User: How can a nanobody grip a strand-rich surface where leucines and aromatic rings lie among charged side chains? The target is a DNA mismatch repair protein from Microbacteriaceae, possibly just one domain.

Target sequence: MRLDLADTAVTRSGLSLIQLHDGLWRICRSTGDVLGYVESERTPGGDRFRAKRYLPTQRRFSPVGEFWRFEDAVSCFRF

Starting nanobody: QVQLVESGGGLVQAGGSLRLSCAASESLSSLGTMGWFRQAPGPEREFVATIDLLEGSTYYRNSVKGRFTISRDNAKNTVYLQMNNMKPEDTAVYYCAASRDFMAFVVEEFDYWGQGTQVTVSS

Co-folded model of the target and the binder:
């Protein structure tokens, strides 16, 4: 993956959060390794956030969960 | 070098549908990511949708979720964008893009581009 990002990364507890597009964030270790993604989805009850963990050896994404708060979705990658 | 040829653009009434096709000059198995970007009058190409060609995961711009669907046909080396319930704000030149890297999402991560196809949605 070639990463030439103009976006400002936000570091939180050893994670780098990079907003790629409206409603899509890449979650990385501070070392640069991609851990997964958070997407947002508008629902009648408000914005819902879906976390997907990247599994590099299997070359796939595994759903982690859906959350009403962005911070909760991001917290899945701290563990 | 990978060449990408878009087709399927045109004029459609608001609420209507179009399907764009992007034929690649080589097998999709040699590519990591393909996607669609669009450029309305103004300076920048906008992300519309991507598909990870290794695993099949799809990602969409929020304003098109539920209306647009990206898909692929490996046998034809072709990626599609089905655009339903189209709105005047969808009017743009649509570009197919490809990267040999998986998990490409932003313009800078795509190395191969088509020439674009005009999509116009009349109100």
């Amino acid at each position: 993956m070639r990463l030439d990002l103009a976006d400002t990364a936000v570091t939180r507890s050893g994670l780098s959060l990079i907003q790629l597009h409206d409603g899509l964030w890449r979650i990385c270790r501070s070392t640069g390794d991609v851990l997964g993604y958070v997407e947002s989805e508008r629902t009648p009850g408000g914005d819902r956030f879906r976390a997907k963990r990247y599994l590099p050896t299997q070359r796939r994404f595994s759903p982690v969960g859906e959350f009403w708060r962005f911070e909760d979705a991001v917290s899945c990658f701290r563990f | 070098q990978v060449q990408l040829v878009e087709s399927g653009g045109g004029l459609v009434q608001a609420g209507g549908s179009l399907r764009l096709s992007c034929a690649a000059s080589e097998s999709l198995s040699s590519l990591g990511t393909m996607g669609w970007f669009r450029q309305a009058p103004g300076p920048e190409r906008e992300f519309v949708a991507t598909i990870d060609l290794l695993e099949g995961s799809t990602y969409y711009r929020n304003s098109v979720k539920g209306r647009f669907t990206i898909s692929r046909d490996n046998a034809k080396n072709t990626v599609y964008l089905q655009m339903n319930n189209m709105k005047p704000e969808d009017t743009a030149v649509y570009y197919c893009a490809a990267s040999r890297d998986f998990m490409a999402f932003v313009v800078e991560e795509f190395d191969y581009w088509g020439q674009g196809t005009q999509v116009t949605v009349s109100s």

Reply: It needs to cover the greasy patches without leaving nearby polar groups buried and unpartnered. All structures and binding effects here are computed, so they are plausible estimates rather than measurements. Numbering is sequential along each chain, and substitutions always belong to the binder.

User: Take p.Ser57Thr/p.Asp101Leu/p.Asp111Glu. Ser57 in CDR2 grazes target Phe61, and the two CDR3 aspartates have no steady partner.

Reply: It ranks worse than the start, with no reliable pose. The sparse original contacts don't explain why.

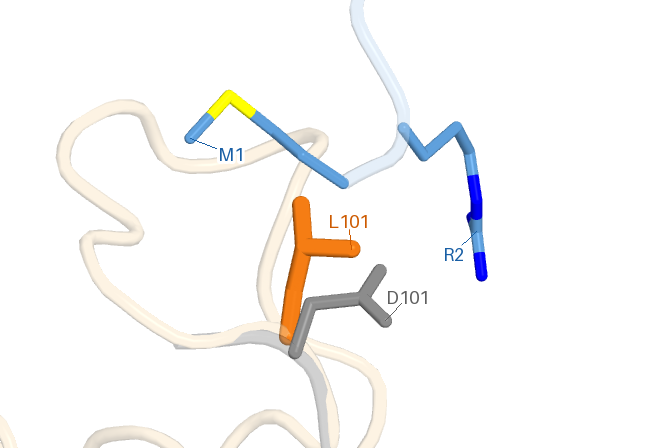
Here p.Asp101Leu is overlaid on the earlier pose near target Met1 and Arg2, with the old side chain gray, the new orange and the target blue. Dashes in these pictures mark polar contacts in a single prediction; the text counts only contacts that most of the models share.

User: What about p.Glu55Arg/p.Tyr59Ser/p.Phe105Ile? In CDR2, Glu55 touches target Arg60 and Tyr59 target Glu39. CDR3's Phe105 meets target Leu20, Leu24 and Tyr37, its backbone hydrogen-bonding to His21.

Reply: This mutant ranks lower, and its placement is uncertain. Losing two rings could cost packing, and Arg55 might repel target Arg60.

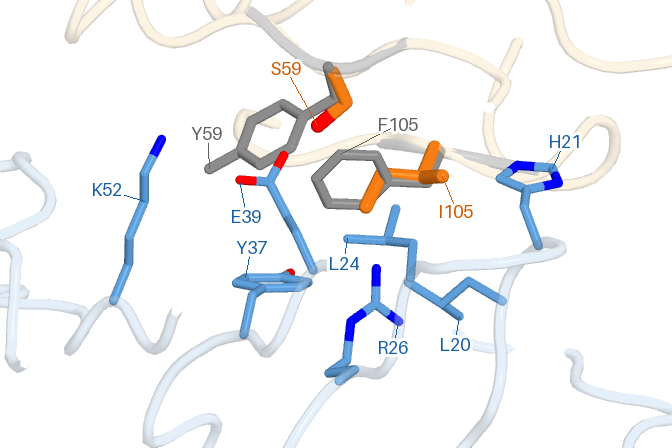
The substitutions p.Tyr59Ser/p.Phe105Ile are overlaid on the earlier pose near target Leu20, Leu24, Tyr37 and Glu39.

User: And p.Asp52Glu/p.Tyr59Pro/p.Glu108Tyr? Asp52 in CDR2 brushes target Phe61, Tyr59 meets target Glu39, and Glu108 in CDR3 skims target Arg2 and Asp4.

Reply: It ranks worse, without a dependable pose, so the start remains the running best. Proline may distort the binder's strand, though its effect isn't isolated.

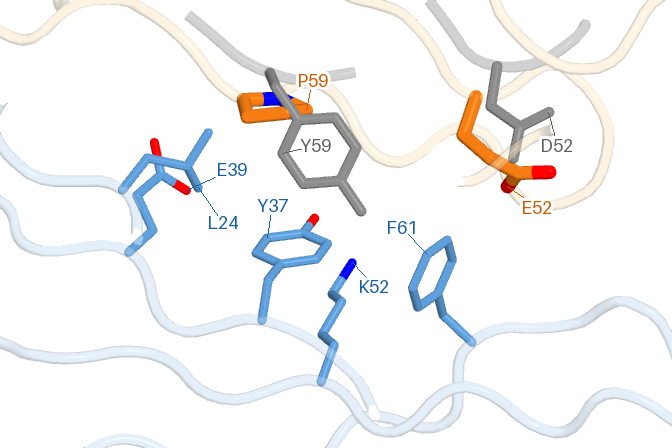
The substitutions p.Asp52Glu/p.Tyr59Pro appear with target Tyr37, Glu39 and Phe61.

User: Consider p.Tyr59Trp/p.Phe102Asp/p.Phe105Met. Tyr59 touches target Glu39, CDR3's Phe102 has no steady contact, and Phe105 lies against target Leu20, Leu24 and Tyr37.

Reply: Ranking far higher, this becomes the running best. Trp59 spreads over target Leu24, Tyr37, Lys52 and Phe61. Asp102 hydrogen-bonds to target Tyr54 and forms a salt bridge with target Arg59, while Met105 preserves the phenylalanine's contacts. Broader packing and a new charge pair plausibly help, but the credit can't be divided.

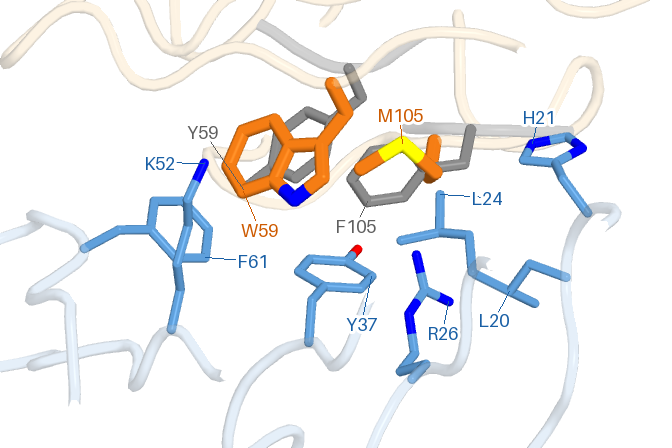
The substitutions p.Tyr59Trp/p.Phe105Met appear with target Leu20, Leu24, Tyr37, Lys52 and Phe61.

User: What does p.Ala104Glu do? This CDR3 alanine has no lasting target contact.

Reply: The mutant ranks far worse and has no trustworthy pose. No lost contact explains that; perhaps the loop cannot accommodate a larger, charged group.

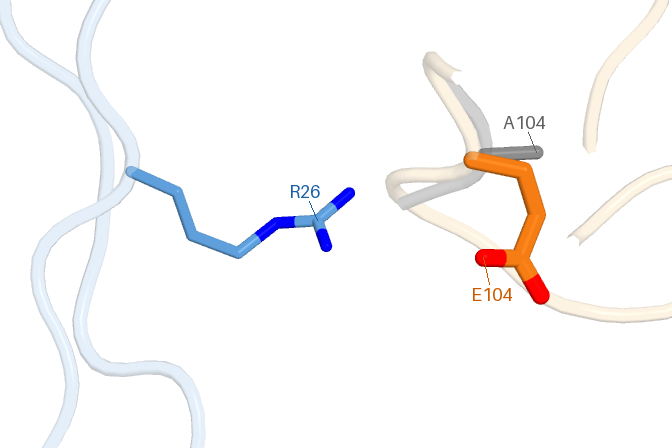
The substitution p.Ala104Glu appears with target Arg26.

User: Take p.Leu54Phe/p.Asp102Glu/p.Val106Pro. Leu54 in CDR2 touches target Arg59, Asp102 bonds to target Tyr54 and Arg59, and Val106 in CDR3 meets target Leu20.

Reply: It ranks far lower, with no convincing placement. Glutamate keeps the charge but may overreach, while proline or the bulkier ring could also interfere.

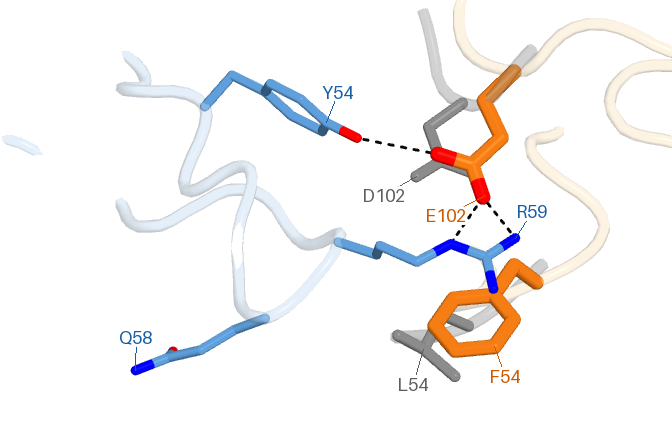
The substitutions p.Leu54Phe/p.Asp102Glu appear with target Tyr54, Gln58 and Arg59.

User: How about p.Trp59Tyr/p.Asp102Phe/p.Val106Thr? Trp59 covers the patch around target Tyr37, Asp102 pairs with target Arg59, and Val106 touches target Leu20.

Reply: This ranks far worse, and the pose is unresolved. Two earlier substitutions are reversed, suggesting that Met105 cannot sustain the gain alone, although Thr106 complicates that reading.

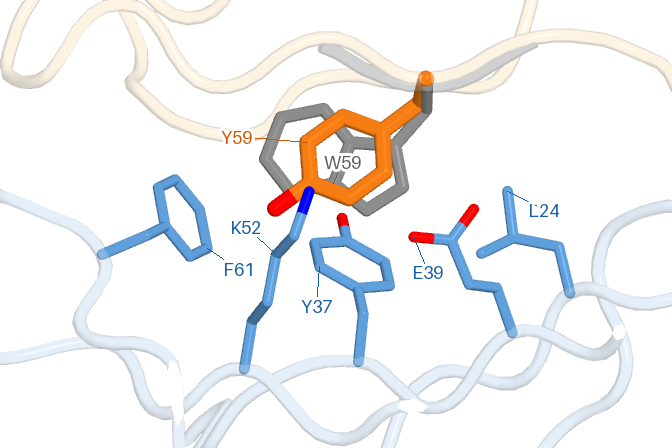
The substitution p.Trp59Tyr is overlaid on the earlier pose near target Leu24, Tyr37, Lys52 and Phe61.

User: And p.Leu54Arg/p.Glu55Pro/p.Met105Ile? Leu54 and Glu55 rest against target Arg59 and Arg60 respectively, and Met105 against target Leu20, Leu24 and Tyr37.

Reply: The mutant ranks far lower and lacks a clear pose. Adding positive charge and removing an acid beside two arginines seems unfavorable, and branched isoleucine may fit poorly.

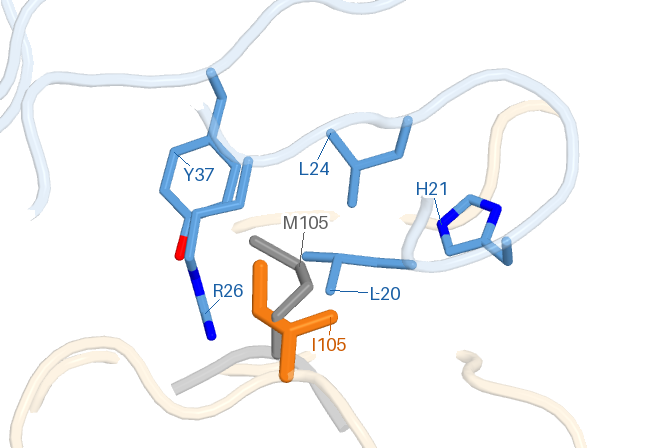
The substitution p.Met105Ile appears with target Leu20, His21, Leu24 and Tyr37.

User: Consider p.Glu55Asp/p.Thr58Asn/p.Met103Asn. Glu55 touches target Arg60, and the backbone of CDR2's Thr58 bonds to target Lys52. CDR3's Met103 contacts target Val34, Tyr54 and Phe61, with backbone bonds to Arg26 and Tyr37.

Reply: It ranks higher, and all three carry forward. Asp55 adds a hydrogen bond to target Phe61's backbone, and Asn58 keeps the Lys52 bond. Asn103 gives up target Phe61 but hydrogen-bonds to Tyr37 through its side chain, while Met105 loses target Leu24. The new polar bonds may outweigh the lost packing.

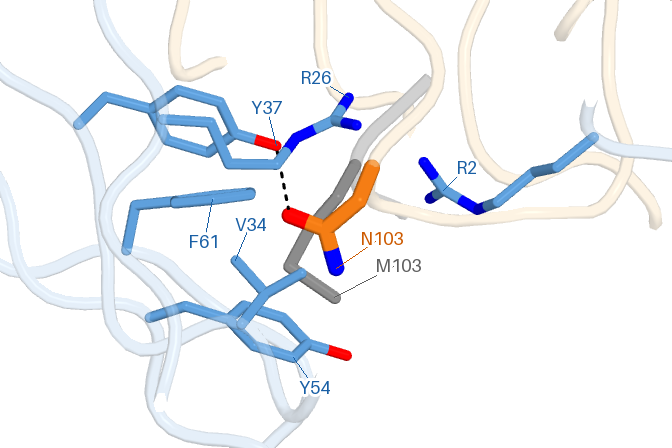
The substitution p.Met103Asn appears with target Arg26, Val34, Tyr37, Tyr54 and Phe61.

User: What about p.Asp101Pro? Asp101 still has no steady partner on the target.

Reply: It ranks far worse, with no credible pose. Since a leucine-containing mutant also ranks lower, the aspartate may help shape CDR3.

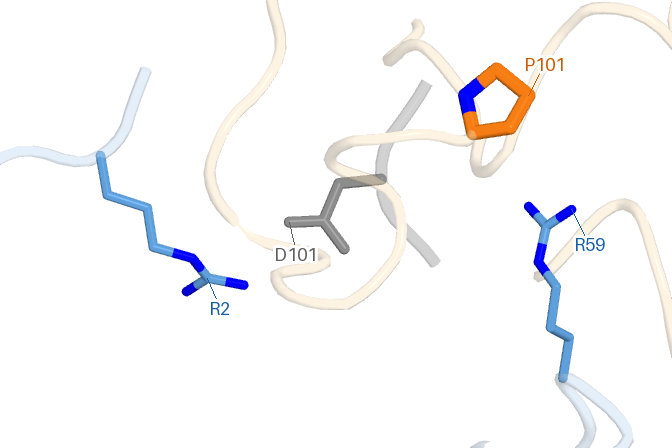
The substitution p.Asp101Pro is overlaid on the earlier pose near target Arg2 and Arg59.

User: And p.Glu109Asp? This CDR3 glutamate forms a salt bridge with target Arg26.

Reply: The mutant ranks far lower. Yet the bridge survives, and Asn103 gains a backbone bond to target Tyr37, so the contacts don't explain the drop. The shorter side chain might strain the loop.

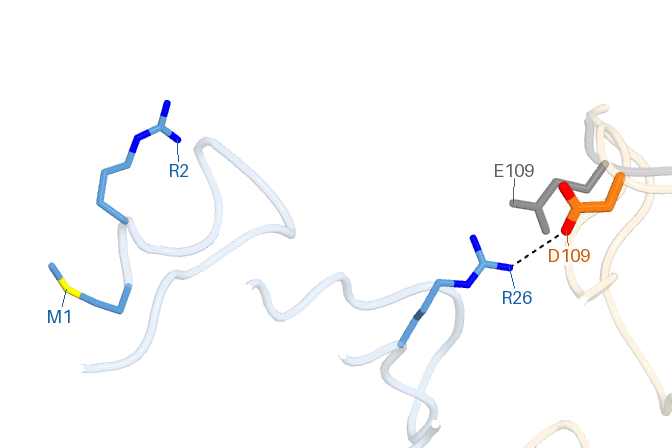
The substitution p.Glu109Asp appears with target Met1, Arg2 and Arg26.

User: Take p.Asp55Ser/p.Asn58His/p.Asp102Ser. Asp55 meets target Arg60 and Phe61, Asn58 bonds to target Lys52, and Asp102 to target Tyr54 and Arg59.

Reply: It ranks far worse, with no settled placement. Removing two acids beside the target's arginines is a plausible cause.

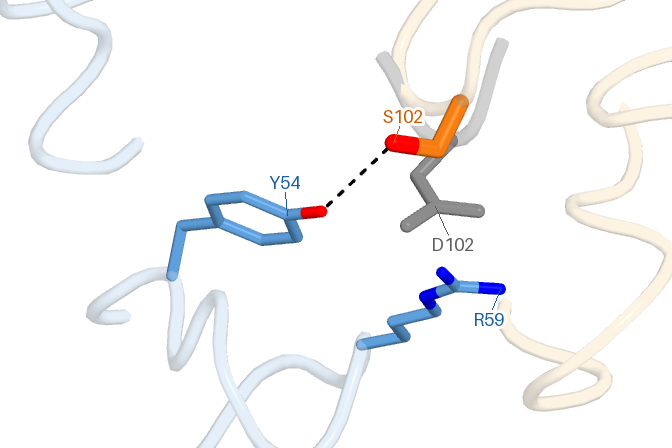
The substitution p.Asp102Ser appears with target Tyr54 and Arg59.

User: What does p.Asp102Ser do alone, replacing that partner of target Tyr54 and Arg59?

Reply: Alone, it also ranks far lower and yields no reliable pose. Serine can hydrogen-bond but is shorter and neutral, so the carboxylate's reach and charge probably matter.

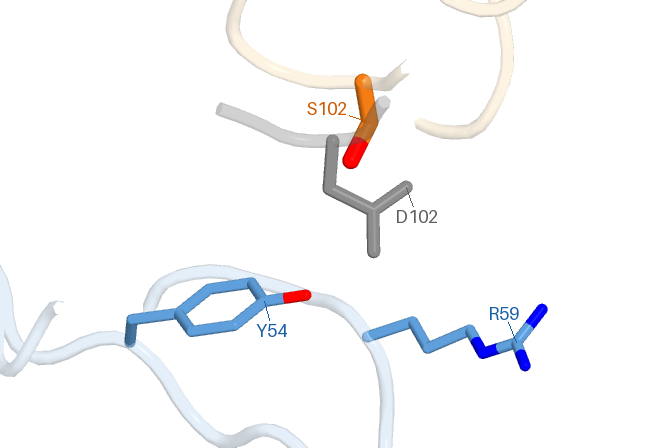
The lone substitution p.Asp102Ser appears with target Tyr54 and Arg59.

User: How about p.Leu54Gln/p.Asn103Val/p.Val106Tyr? Leu54 touches target Arg59, Asn103 bonds to target Arg26 and Tyr37, and Val106 meets target Leu20.

Reply: This ranks far worse, its pose uncertain. Valine cannot make asparagine's side-chain bond and tyrosine may crowd target Leu20, but no single cause is established.

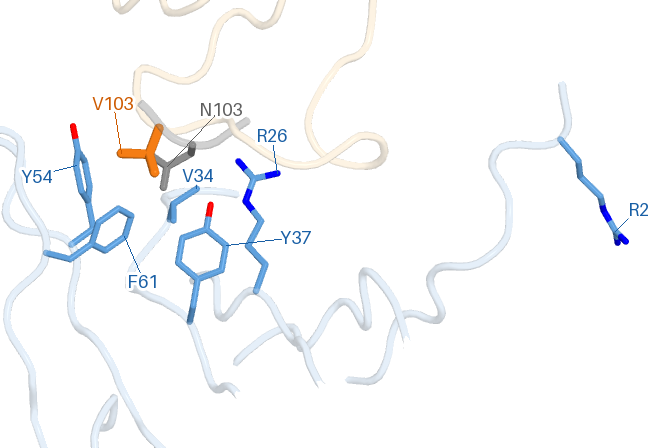
The substitution p.Asn103Val appears with target Arg26, Val34, Tyr37 and Tyr54.

User: Consider p.Ser57Ile/p.Trp59Phe/p.Asn103Ser. Ser57 touches target Phe61; Trp59 spans target Leu24, Tyr37, Glu39, Lys52 and Phe61; Asn103 contacts target Arg26, Val34, Tyr37 and Tyr54.

Reply: It ranks lower. Ile57 adds target Lys52 and Pro63, and Met105 regains target Leu24, but Phe59 no longer reaches that leucine. Ser103 holds target Tyr37 only through its backbone and loses Tyr54. The smaller side chains may cost more than isoleucine adds.

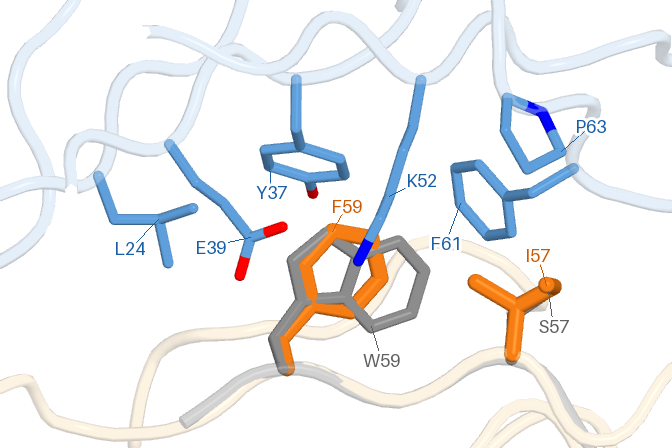
The substitutions p.Ser57Ile/p.Trp59Phe appear with target Leu24, Tyr37, Lys52, Phe61 and Pro63.

User: And p.Asp102Phe alone, where the aspartate bonds to target Tyr54 and Arg59?

Reply: The mutant ranks far worse. The ring touches target Arg59 but makes neither bond, and binder Asp52 and Asn58 lose target Phe61 and Lys52 respectively. Packing apparently cannot replace the carboxylate.

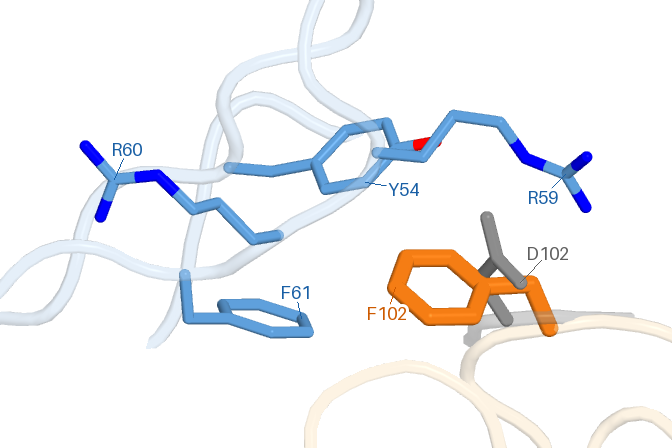
The substitution p.Asp102Phe appears with target Tyr54, Arg59, Arg60 and Phe61.

User: Take p.Asn103Met/p.Met105Phe/p.Val106Thr. Asn103 hydrogen-bonds to target Tyr37, Met105 touches target Leu20 and Tyr37, and Val106 meets target Leu20.

Reply: It ranks far lower. Met103 reaches target Phe61, Phe105 reaches Leu24 and Thr106 keeps Leu20, but both Asn103's side-chain bond and Trp59's contact with target Tyr37 disappear. Bulkier CDR3 residues may displace the tryptophan, or threonine may be too polar.

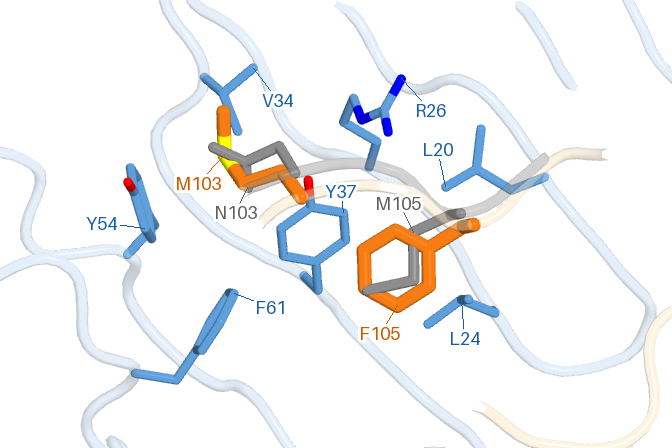
The substitutions p.Asn103Met/p.Met105Phe appear with target Leu20, Leu24, Val34, Tyr37 and Phe61.

User: What about p.Asp52His? Asp52 lies against target Phe61.

Reply: This ranks better and becomes the running best. His52 keeps that contact and adds a hydrogen bond to target Arg59's backbone, though Asn103 loses target Tyr54. A ring that can hydrogen-bond probably suits this aromatic neighborhood better than an acid.

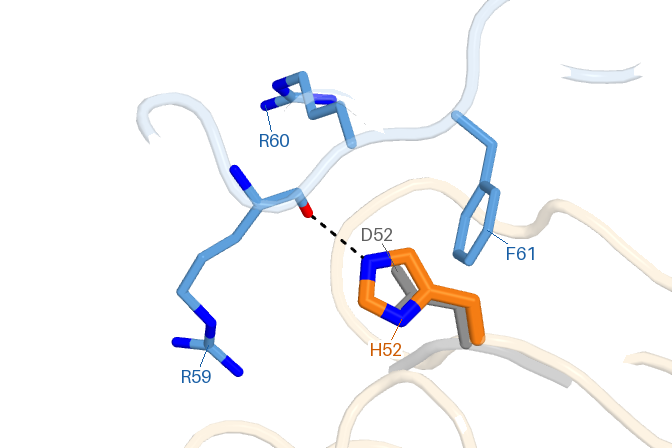
The substitution p.Asp52His appears with target Arg59, Arg60 and Phe61.

User: Which design is best overall?

Reply: That one, carrying p.Asp52His/p.Glu55Asp/p.Thr58Asn/p.Tyr59Trp/p.Phe102Asp/p.Met103Asn/p.Phe105Met. It ranks far higher than the start, and its predicted interface is confident.

Final nanobody: QVQLVESGGGLVQAGGSLRLSCAASESLSSLGTMGWFRQAPGPEREFVATIHLLDGSNWYRNSVKGRFTISRDNAKNTVYLQMNNMKPEDTAVYYCAASRDDNAMVVEEFDYWGQGTQVTVSS

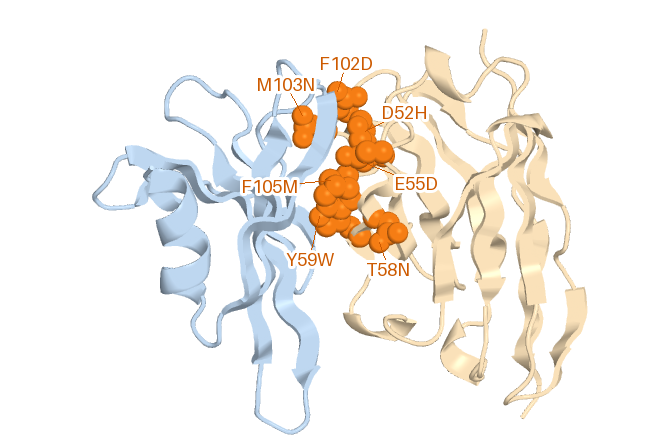
The whole complex shows the target in pale blue, the binder in pale orange and the side chains that differ from the start as orange spheres.

User: What does this target want from a binder?

Reply: The predictions favor a hydrophobic center bordered by well-placed polar groups. Single substitutions give the firmest evidence: aspartate at binder position 102 for target Tyr54 and Arg59, the longer glutamate at 109 for target Arg26, and histidine at 52 beside target Phe61.

Grouped substitutions suggest a broad tryptophan at 59 over target Leu24, Tyr37, Lys52 and Phe61, with flexible Met105 and compact Val106 against target Leu20. They also favor short polar partners: Asp55 by target Arg60, and Asn103 by target Tyr37.

The predictions argue against neutralizing position 102, shortening 109, or putting proline at 101 or glutamate at 104, even though those last two positions have no steady target contact. More tentatively, they disfavor smaller residues at 59, isoleucine at 105 and positive charge facing the target's arginines.